Q: What surface does this nanobody cover on its target, a putative pre-16S rRNA nuclease from Holospora?

A: It covers an exposed, largely hydrophobic strand and the helices around it, including one near the target's N-terminus, with charged residues along the rim. Every structure and outcome here is a prediction, and none rests on a binding measurement.

Q: Here are the sequences, each numbered straight along its chain rather than by an antibody scheme.

Target: MRQSISLENHIASGLSGCCLGIDLGKKFTGISISNPENTLAVPLKTLPTSSYDRLGKKVVEILRDYSVSWIVLGLPLNLDGSWSKGCDLVSKFSEFLAPYPVCFWDERLSTVSARRLLCPGSKNVNAQAAAVILQHALDRLNYLKNMTRNQDV

Starting nanobody: QVQLQESGGGTVQPGGSLKLSCSAAPEFTLSRYLVGWFRQAPGQEREFVAGIYWNGGSTYYADSVKGRFTISRDNAMNAVYLQMNSVKAEDTAVYYCAAGIPIIGYDPWTNLRYWGQGTQVTVSS

Predicted starting complex, target first:
Amino acid sequence: MRQSISLENHIASGLSGCCLGIDLGKKFTGISISNPENTLAVPLKTLPTSSYDRLGKKVVEILRDYSVSWIVLGLPLNLDGSWSKGCDLVSKFSEFLAPYPVCFWDERLSTVSARRLLCPGSKNVNAQAAAVILQHALDRLNYLKNMTRNQDV
Amino acid sequence: QVQLQESGGGTVQPGGSLKLSCSAAPEFTLSRYLVGWFRQAPGQEREFVAGIYWNGGSTYYADSVKGRFTISRDNAMNAVYLQMNSVKAEDTAVYYCAAGIPIIGYDPWTNLRYWGQGTQVTVSS
């Protein structure tokens, strides 16, 4: 547990600046963005999920246009914590986002996936889902930064 | 299909040096992953040796190897290395390279998904 917190803090200490959140879906991919301080995430846009090469190129254009420094990508683990086929697809997609650093967020820690099933294919729902994923990831990282700072005292 | 490949194993005298390499196929960009070295001696459980973050940042070492081993990365060669100095008999083991994605909130050394086949290191006089 203590070693896990230390490693999470090293992830956080190596990453700063605007972050892009991505919710990779079968038909649509939601995009969100953070402020430079990494405290607030907002929806940005929805893209059609094309081939990962084409989708990756469009995402890289967004990363450039908004001067984004790093990425949080949703990881759709099975409810029991095992790897899903979706996790393999997300991991593969991340390879098209070079050279940007990518971190993953366990989607089971967010209720967004259940809400998306109620309104499949909606542009607002996909971008909103990406914002929830990003916000939860940033909240966790900021919480861990504060815990490590207190433990060092 | 993931193809991590360790190399550089062999026999070395106590106090000697050896350099292990972990490489991957071009379609698997190793620099995007957390990478760790693990080892397993006969009759023992596999144990963590050293790890490196995907962004060229922090490195981590087991207490038993601190000051003797150095983990490093070469993105151009798509490889991660373990420099083993001042080796001891206790370092004799099969050494494995492993890689995993950086998941926020998880201990990365217990959740690595991709593993190599291993390379034997034998420290003998």
């Amino acid at each position: 547990m203590r070693q896990s917190i230390s490693l999470e803090n090293h992830i956080a200490s190596g990453l700063s600046g605007c972050c892009l959140g991505i919710d990779l879906g079968k038909k649509f991919t939601g995009i969100s963005i953070s402020n430079p301080e990494n405290t607030l995430a907002v929806p940005l846009k929805t893209l059609p999920t094309s081939s990962y090469d084409r989708l990756g190129k469009k995402v890289v254009e967004i990363l450039r246009d908004y001067s984004v420094s790093w990425i949080v990508l949703g990881l759709p683990l099975n409810l029991d914590g095992s790897w899903s086929k979706g996790c393999d697809l997300v991991s593969k997609f991340s390879e098209f986002l070079a050279p940007y650093p990518v971190c993953f967020w366990d989607e089971r820690l967010s209720t967004v996936s259940a809400r998306r099933l109620l309104c499949p294919g909606s542009k607002n729902v996909n971008a909103q889902a990406a914002a929830v994923i990003l916000q939860h990831a940033l909240d966790r990282l900021n919480y861990l930064k504060n815990m490590t700072r207190n433990q060092d005292v | 299909q993931v193809q991590l490949q360790e190399s550089g194993g062999g026999t070395v005298q106590p106090g000697g040096s050896l350099k292990l390499s972990c490489s991957a196929a071009p379609e698997f960009t190793l620099s995007r992953y957390l990478v760790g070295w693990f080892r397993q001696a006969p009759g023992q459980e596999r144990e963590f040796v050293a790890g490196i973050y995907w962004n060229g940042g922090s490195t981590y070492y087991a207490d038993s190897v601190k000051g003797r081993f150095t983990i490093s990365r070469d993105n151009a060669m798509n490889a991660v290395y373990l420099q083993m100095n001042s080796v001891k008999a206790e370092d004799t083991a099969v050494y494995y390279c492993a890689a995993g994605i950086p998941i926020i909130g998880y201990d990365p050394w217990t959740n690595l998904r991709y593993w190599g086949q291993g390379t034997q290191v034998t420290v003998s006089s």

What does S58L do, in the binder's CDR2?

A: S58 only grazes the target's H10. With leucine there, predicted binding is about the same, so the starting design remains the running best. L58 finds no steady contact, which suggests that hydrophobic bulk alone has little to offer at this edge.

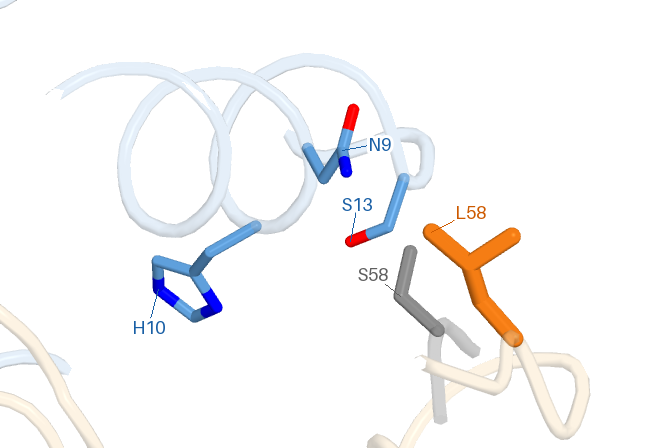
S58L near target residues N9, H10 and S13, with the old side chain gray, the new one orange and the target's residues blue. Dashes in these pictures mark polar contacts in a single prediction; only those that persist from model to model count as bonds in the text.

Q: What about I103L, in CDR3?

A: The binder's I103 rests against the target's L75 and F104. This edit is predicted to weaken binding and is dropped. Leucine touches the same residues, while elsewhere the binder's R113 loses its salt bridge to the target's D88. Isoleucine branches closer to the backbone and may fit or brace the loop better, though the contacts do not settle the cause.

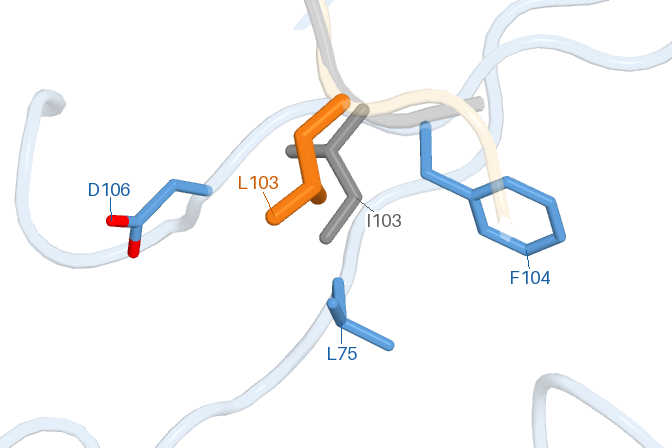
I103L with target residues L75, F104 and D106.

Q: And Y53H, in CDR2?

A: The binder's Y53 lies across L7, H10 and I11 of the target's N-terminal helix. By the model, the variant is about as likely to bind as the running best, which stays. The smaller histidine keeps only I11, and the pose shifts, moving the binder's P108 from the target's L7 to N9. This helix seems to tolerate more than one packing arrangement.

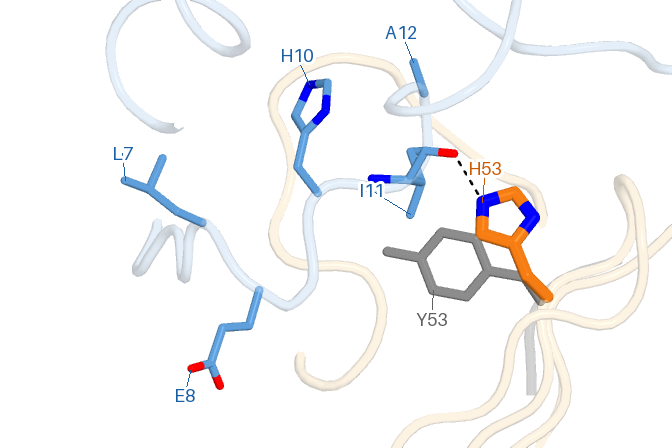
Y53H beside target residues L7, E8, H10, I11 and A12.

Q: What happens with P102G and D107P together, both in CDR3?

A: The binder's P102 packs against the target's F104 and makes a backbone-to-backbone hydrogen bond with it. The binder's D107 touches and hydrogen-bonds to the target's S4. The pair is predicted to weaken binding greatly and is set aside. The model cannot place this variant with confidence. Glycine may loosen the loop where it meets the strand, and proline removes a polar side chain while constraining the backbone, but neither edit can be blamed individually.

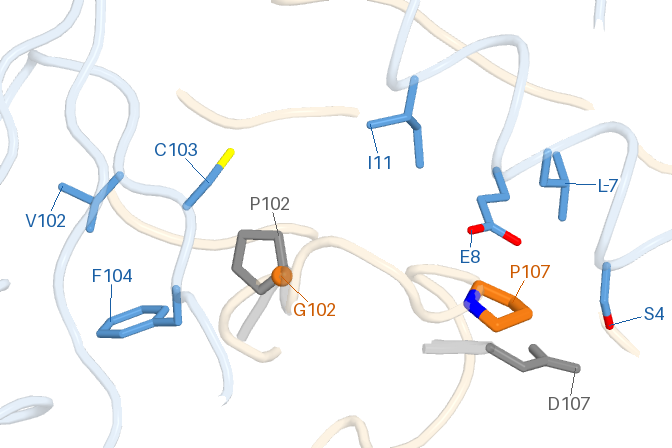
P102G and D107P with target residues S4, L7, E8, I11 and V102 to F104.

Q: How does G105Y fare, in the same loop?

A: The backbone of the binder's G105 hydrogen-bonds to the target's E8. With tyrosine, the design is far less likely to bind, by the model, and the glycine stays. No reliable pose emerges. There may be no room for a ring, or the loop may need a backbone shape that glycine adopts most easily.

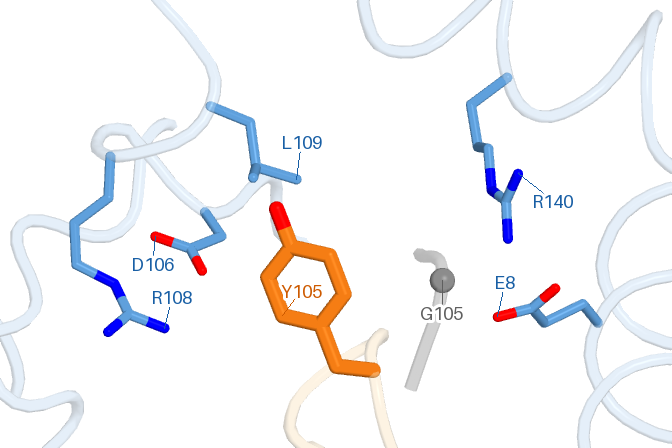
G105Y laid onto the earlier design's pose, near target residues E8, D106, R108 and R140.

Q: What does I101G do?

A: I101, also in CDR3, nestles against the target's L75, W83 and F104. Removing its side chain is predicted to weaken binding sharply, so the edit is discarded. The variant has no dependable pose. Glycine presumably leaves that hydrophobic patch uncovered and makes the loop floppier.

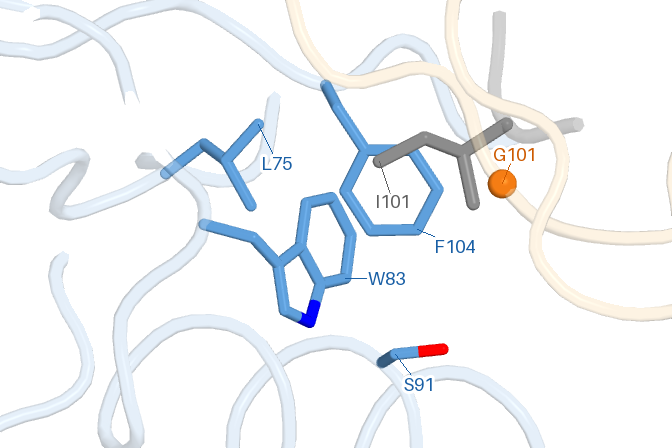
I101G with target residues L75, W83, S91 and F104.

Q: And I104W combined with Y106N?

A: The binder's I104 sits among the target's C103, W105, R140 and L141, and pairs its backbone with the target's F104. The binder's Y106 hydrogen-bonds to the target's D106 and R108. The model rates this variant much less likely to bind, and the running best is unchanged. It offers no trustworthy pose. Tryptophan could overfill the pocket and asparagine could fall short of its partners, but their effects cannot be separated.

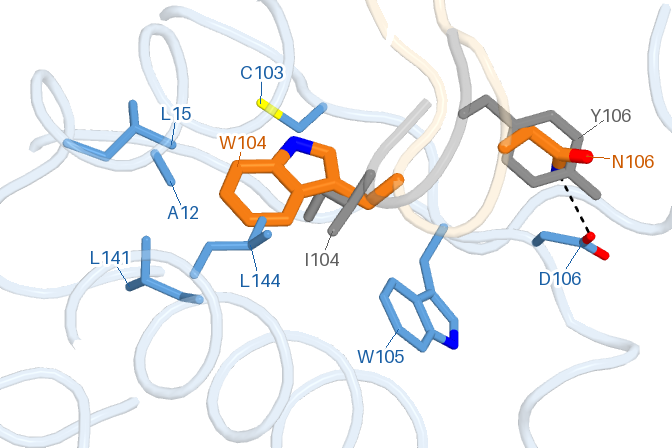
I104W and Y106N among target residues including C103, W105, D106 and L141.

Q: What about I103W?

A: This replaces the binder's isoleucine against the target's L75 and F104. It is predicted to weaken binding severely and is not kept. The complex has no well-defined arrangement. Since leucine also loses ground here, the site appears sensitive to shape, and an indole is probably too large.

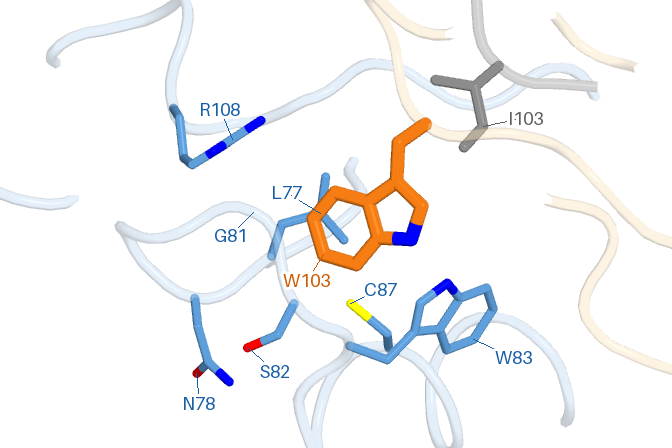
I103W laid onto the earlier design's pose, near target residues L77, W83, C87 and R108.

Q: How about Y106R?

A: The binder's tyrosine hydrogen-bonds to the target's D106 and R108. Arginine is predicted to strengthen binding, and this variant becomes the running best. R106 forms a salt bridge with the target's D106, which apparently outweighs having the like charge of the target's R108 nearby. The gain comes even though the binder's R113 loses its bridge to the target's D88.

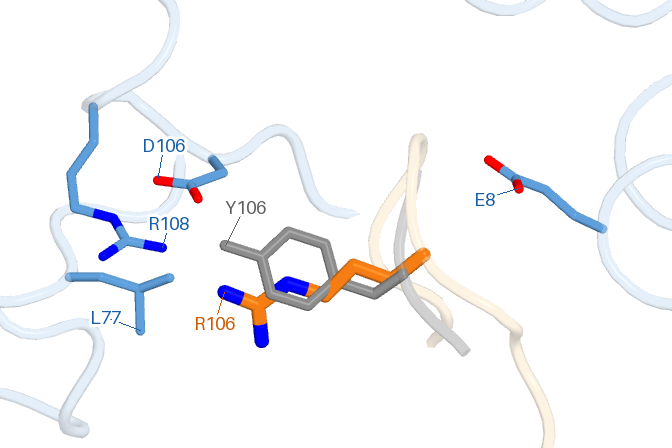
Y106R with target residues E8, L77, D106 and R108.

Q: On that background, what does I104M do?

A: The binder's I104 still packs against the target's C103, W105, R140 and L141, with its backbone bonded to the target's F104. The methionine variant is less likely to bind, by the model, so isoleucine stays. M104 keeps the backbone bond and most of the packing, trading R140 for the target's A137, and the bridge from the binder's R113 to the target's D88 returns. A compact, branched side chain may suit this pocket better than a long, flexible one.

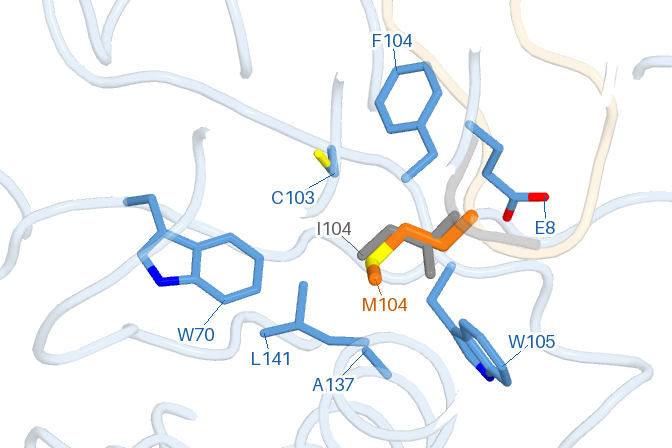
I104M among target residues including C103, F104, W105, A137 and L141.

Q: What comes of I101Y with G105W?

A: In the running best, the binder's I101 lies along the target's V102, C103 and F104, while the binder's G105 just brushes the target's E8 and R140. Together the edits are predicted to weaken binding drastically, and both are dropped. The model finds no convincing placement. Tryptophan may share the difficulty tyrosine has at binder position 105, so this says little about I101Y alone.

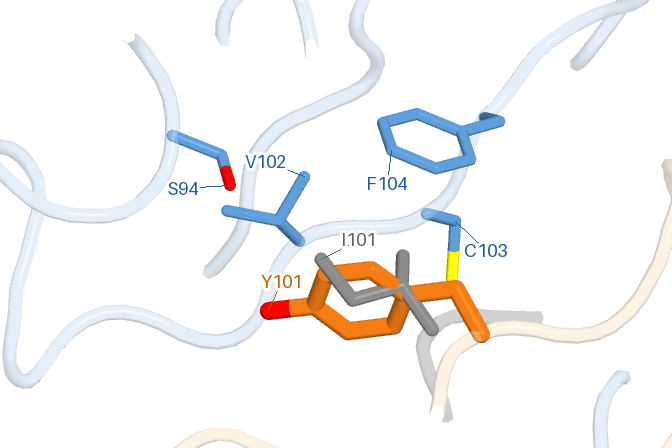
I101Y laid onto the earlier design's pose, with target residues S94, V102, C103 and F104.

Q: And L34R, in CDR1?

A: The binder's L34 makes only glancing contact with the target's I11. Arginine leaves the design less likely to bind, by the model, and is not carried forward. R34 has no steady partner on the target. The binder's Y53 loses its packing on the target's H10, while the binder's R113 regains its bridge to the target's D88. A long, charged side chain may disturb the neighbouring loops, though that is only an inference.

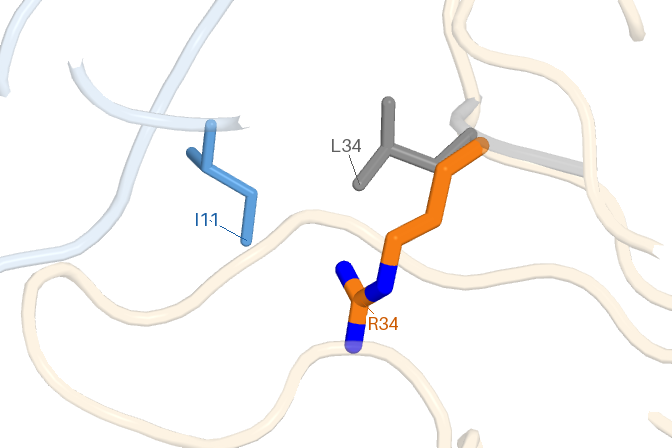
L34R near the target's I11.

Q: What about Y33R in CDR1 together with S58R in CDR2?

A: Neither binder residue holds a steady target contact in the running best, although Y33 hydrogen-bonds to the target's S91 and E95 in the starting design. The pair is predicted to strengthen binding, giving a new running best. R33 hydrogen-bonds to the target's S91 and forms a salt bridge with E95. R58 packs on the target's H10 and hydrogen-bonds to the backbone of H10 and S13, as well as to the S13 side chain.

The pose also shifts. The binder's T29 gains hydrogen bonds to the target's E95, and the binder's R32 gives up packing on E95 while bonding to the backbone of the target's Y100. The binder's I101 leaves the target's V102 and C103. Long polar side chains plausibly reach partners on the rim, but this variant cannot divide the credit between the edits.

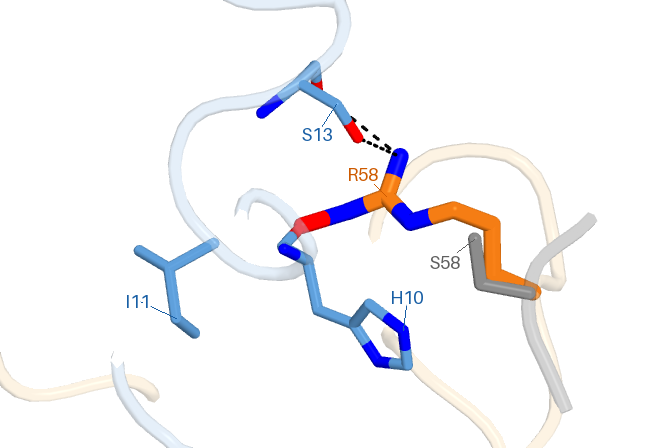
S58R, with the old binder laid onto the new pose, beside target residues H10, I11 and S13.

Q: What does R58N do from there?

A: The binder's R58 rests on the target's H10 and hydrogen-bonds to H10 and S13. Asparagine is predicted to weaken binding, so arginine stays. N58 makes no lasting contact, like serine and leucine before it. That suggests R58 contributes in its own right, probably by combining reach with hydrogen-bond donors.

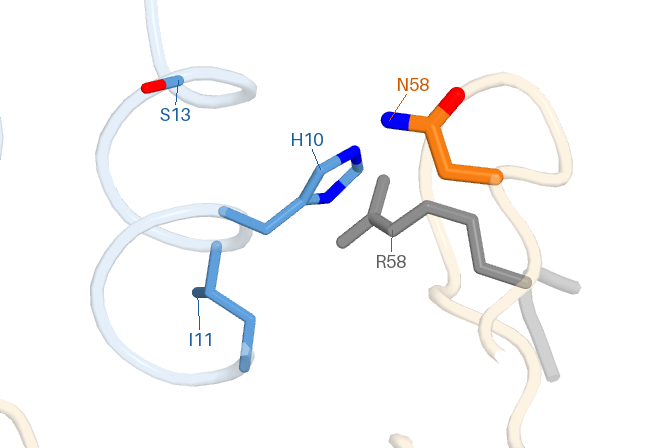
R58N with target residues H10, I11 and S13.

Q: And L34N?

A: The binder's L34 now has no steady contact with the target. By the model, this variant is more likely to bind, and it takes over as the running best. N34 has no steady contact either, so the contacts do not explain the gain. A small polar residue might support the binder's own loops in a way that leucine and arginine do not.

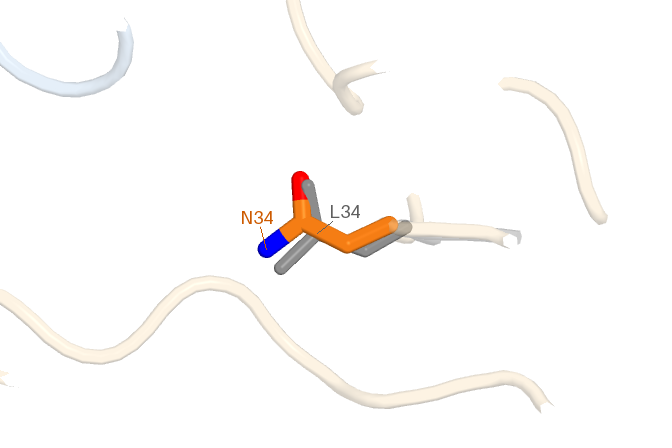
L34N, with no target residue close enough to be drawn.

Q: What about Y60R, in CDR2?

A: The binder's Y60 packs against the target's L7. Predicted binding is essentially unchanged, and the running best keeps its tyrosine. R60 only skims the target's Q3 and L7. The binder's Y53 also loses its packing on the target's H10, and the binder's I104 loses the target's V72. These contacts seem to matter little here.

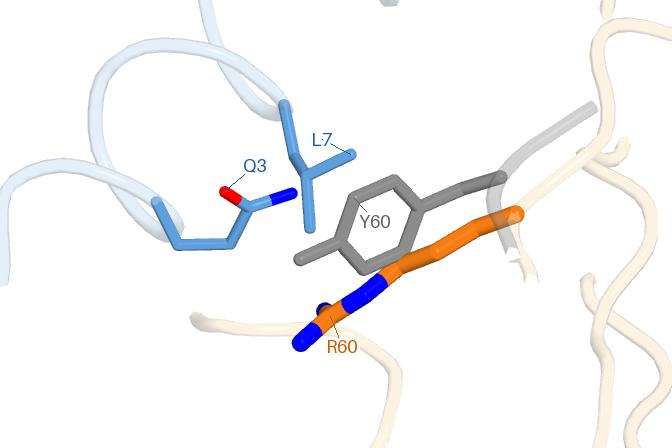
Y60R with target residues Q3 and L7.

Q: Which design is best overall?

A: The one carrying Y33R, L34N, S58R and Y106R. By the model, it is far more likely to bind than the starting design, and its interface is confidently predicted.

Final nanobody: QVQLQESGGGTVQPGGSLKLSCSAAPEFTLSRRNVGWFRQAPGQEREFVAGIYWNGGRTYYADSVKGRFTISRDNAMNAVYLQMNSVKAEDTAVYYCAAGIPIIGRDPWTNLRYWGQGTQVTVSS

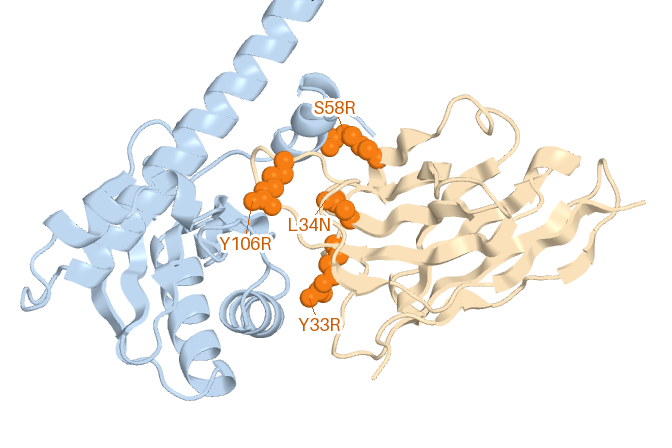
The whole final complex, with the target pale blue, the binder pale orange and the side chains that differ from the start as orange spheres.

Q: So what does this target want from a binder?

A: The predictions favor a closely fitted hydrophobic CDR3, with the backbone at binder positions 102 and 104 paired to the target's F104. They favor isoleucine at binder positions 101, 103 and 104, covering the target's L75, W83, C103, W105 and L141, and glycine at binder position 105. The binder's P102 and D107 are retained, though they are only changed as a pair. Every variant with an added aromatic ring or a new glycine between binder positions 101 and 105 is predicted to bind much more weakly, and even I103L and I104M carry a predicted cost.

Around that core, the predictions favor arginines with partners in reach: binder position 106 for the target's D106, position 58 for its H10, and position 33 for its E95, although that edit is never isolated. The binder's positions 53 and 60 tolerate the replacements tried, and its R113 bridge to the target's D88 appears dispensable. At binder position 34, which has no steady target contact, the predictions favor asparagine and disfavor arginine.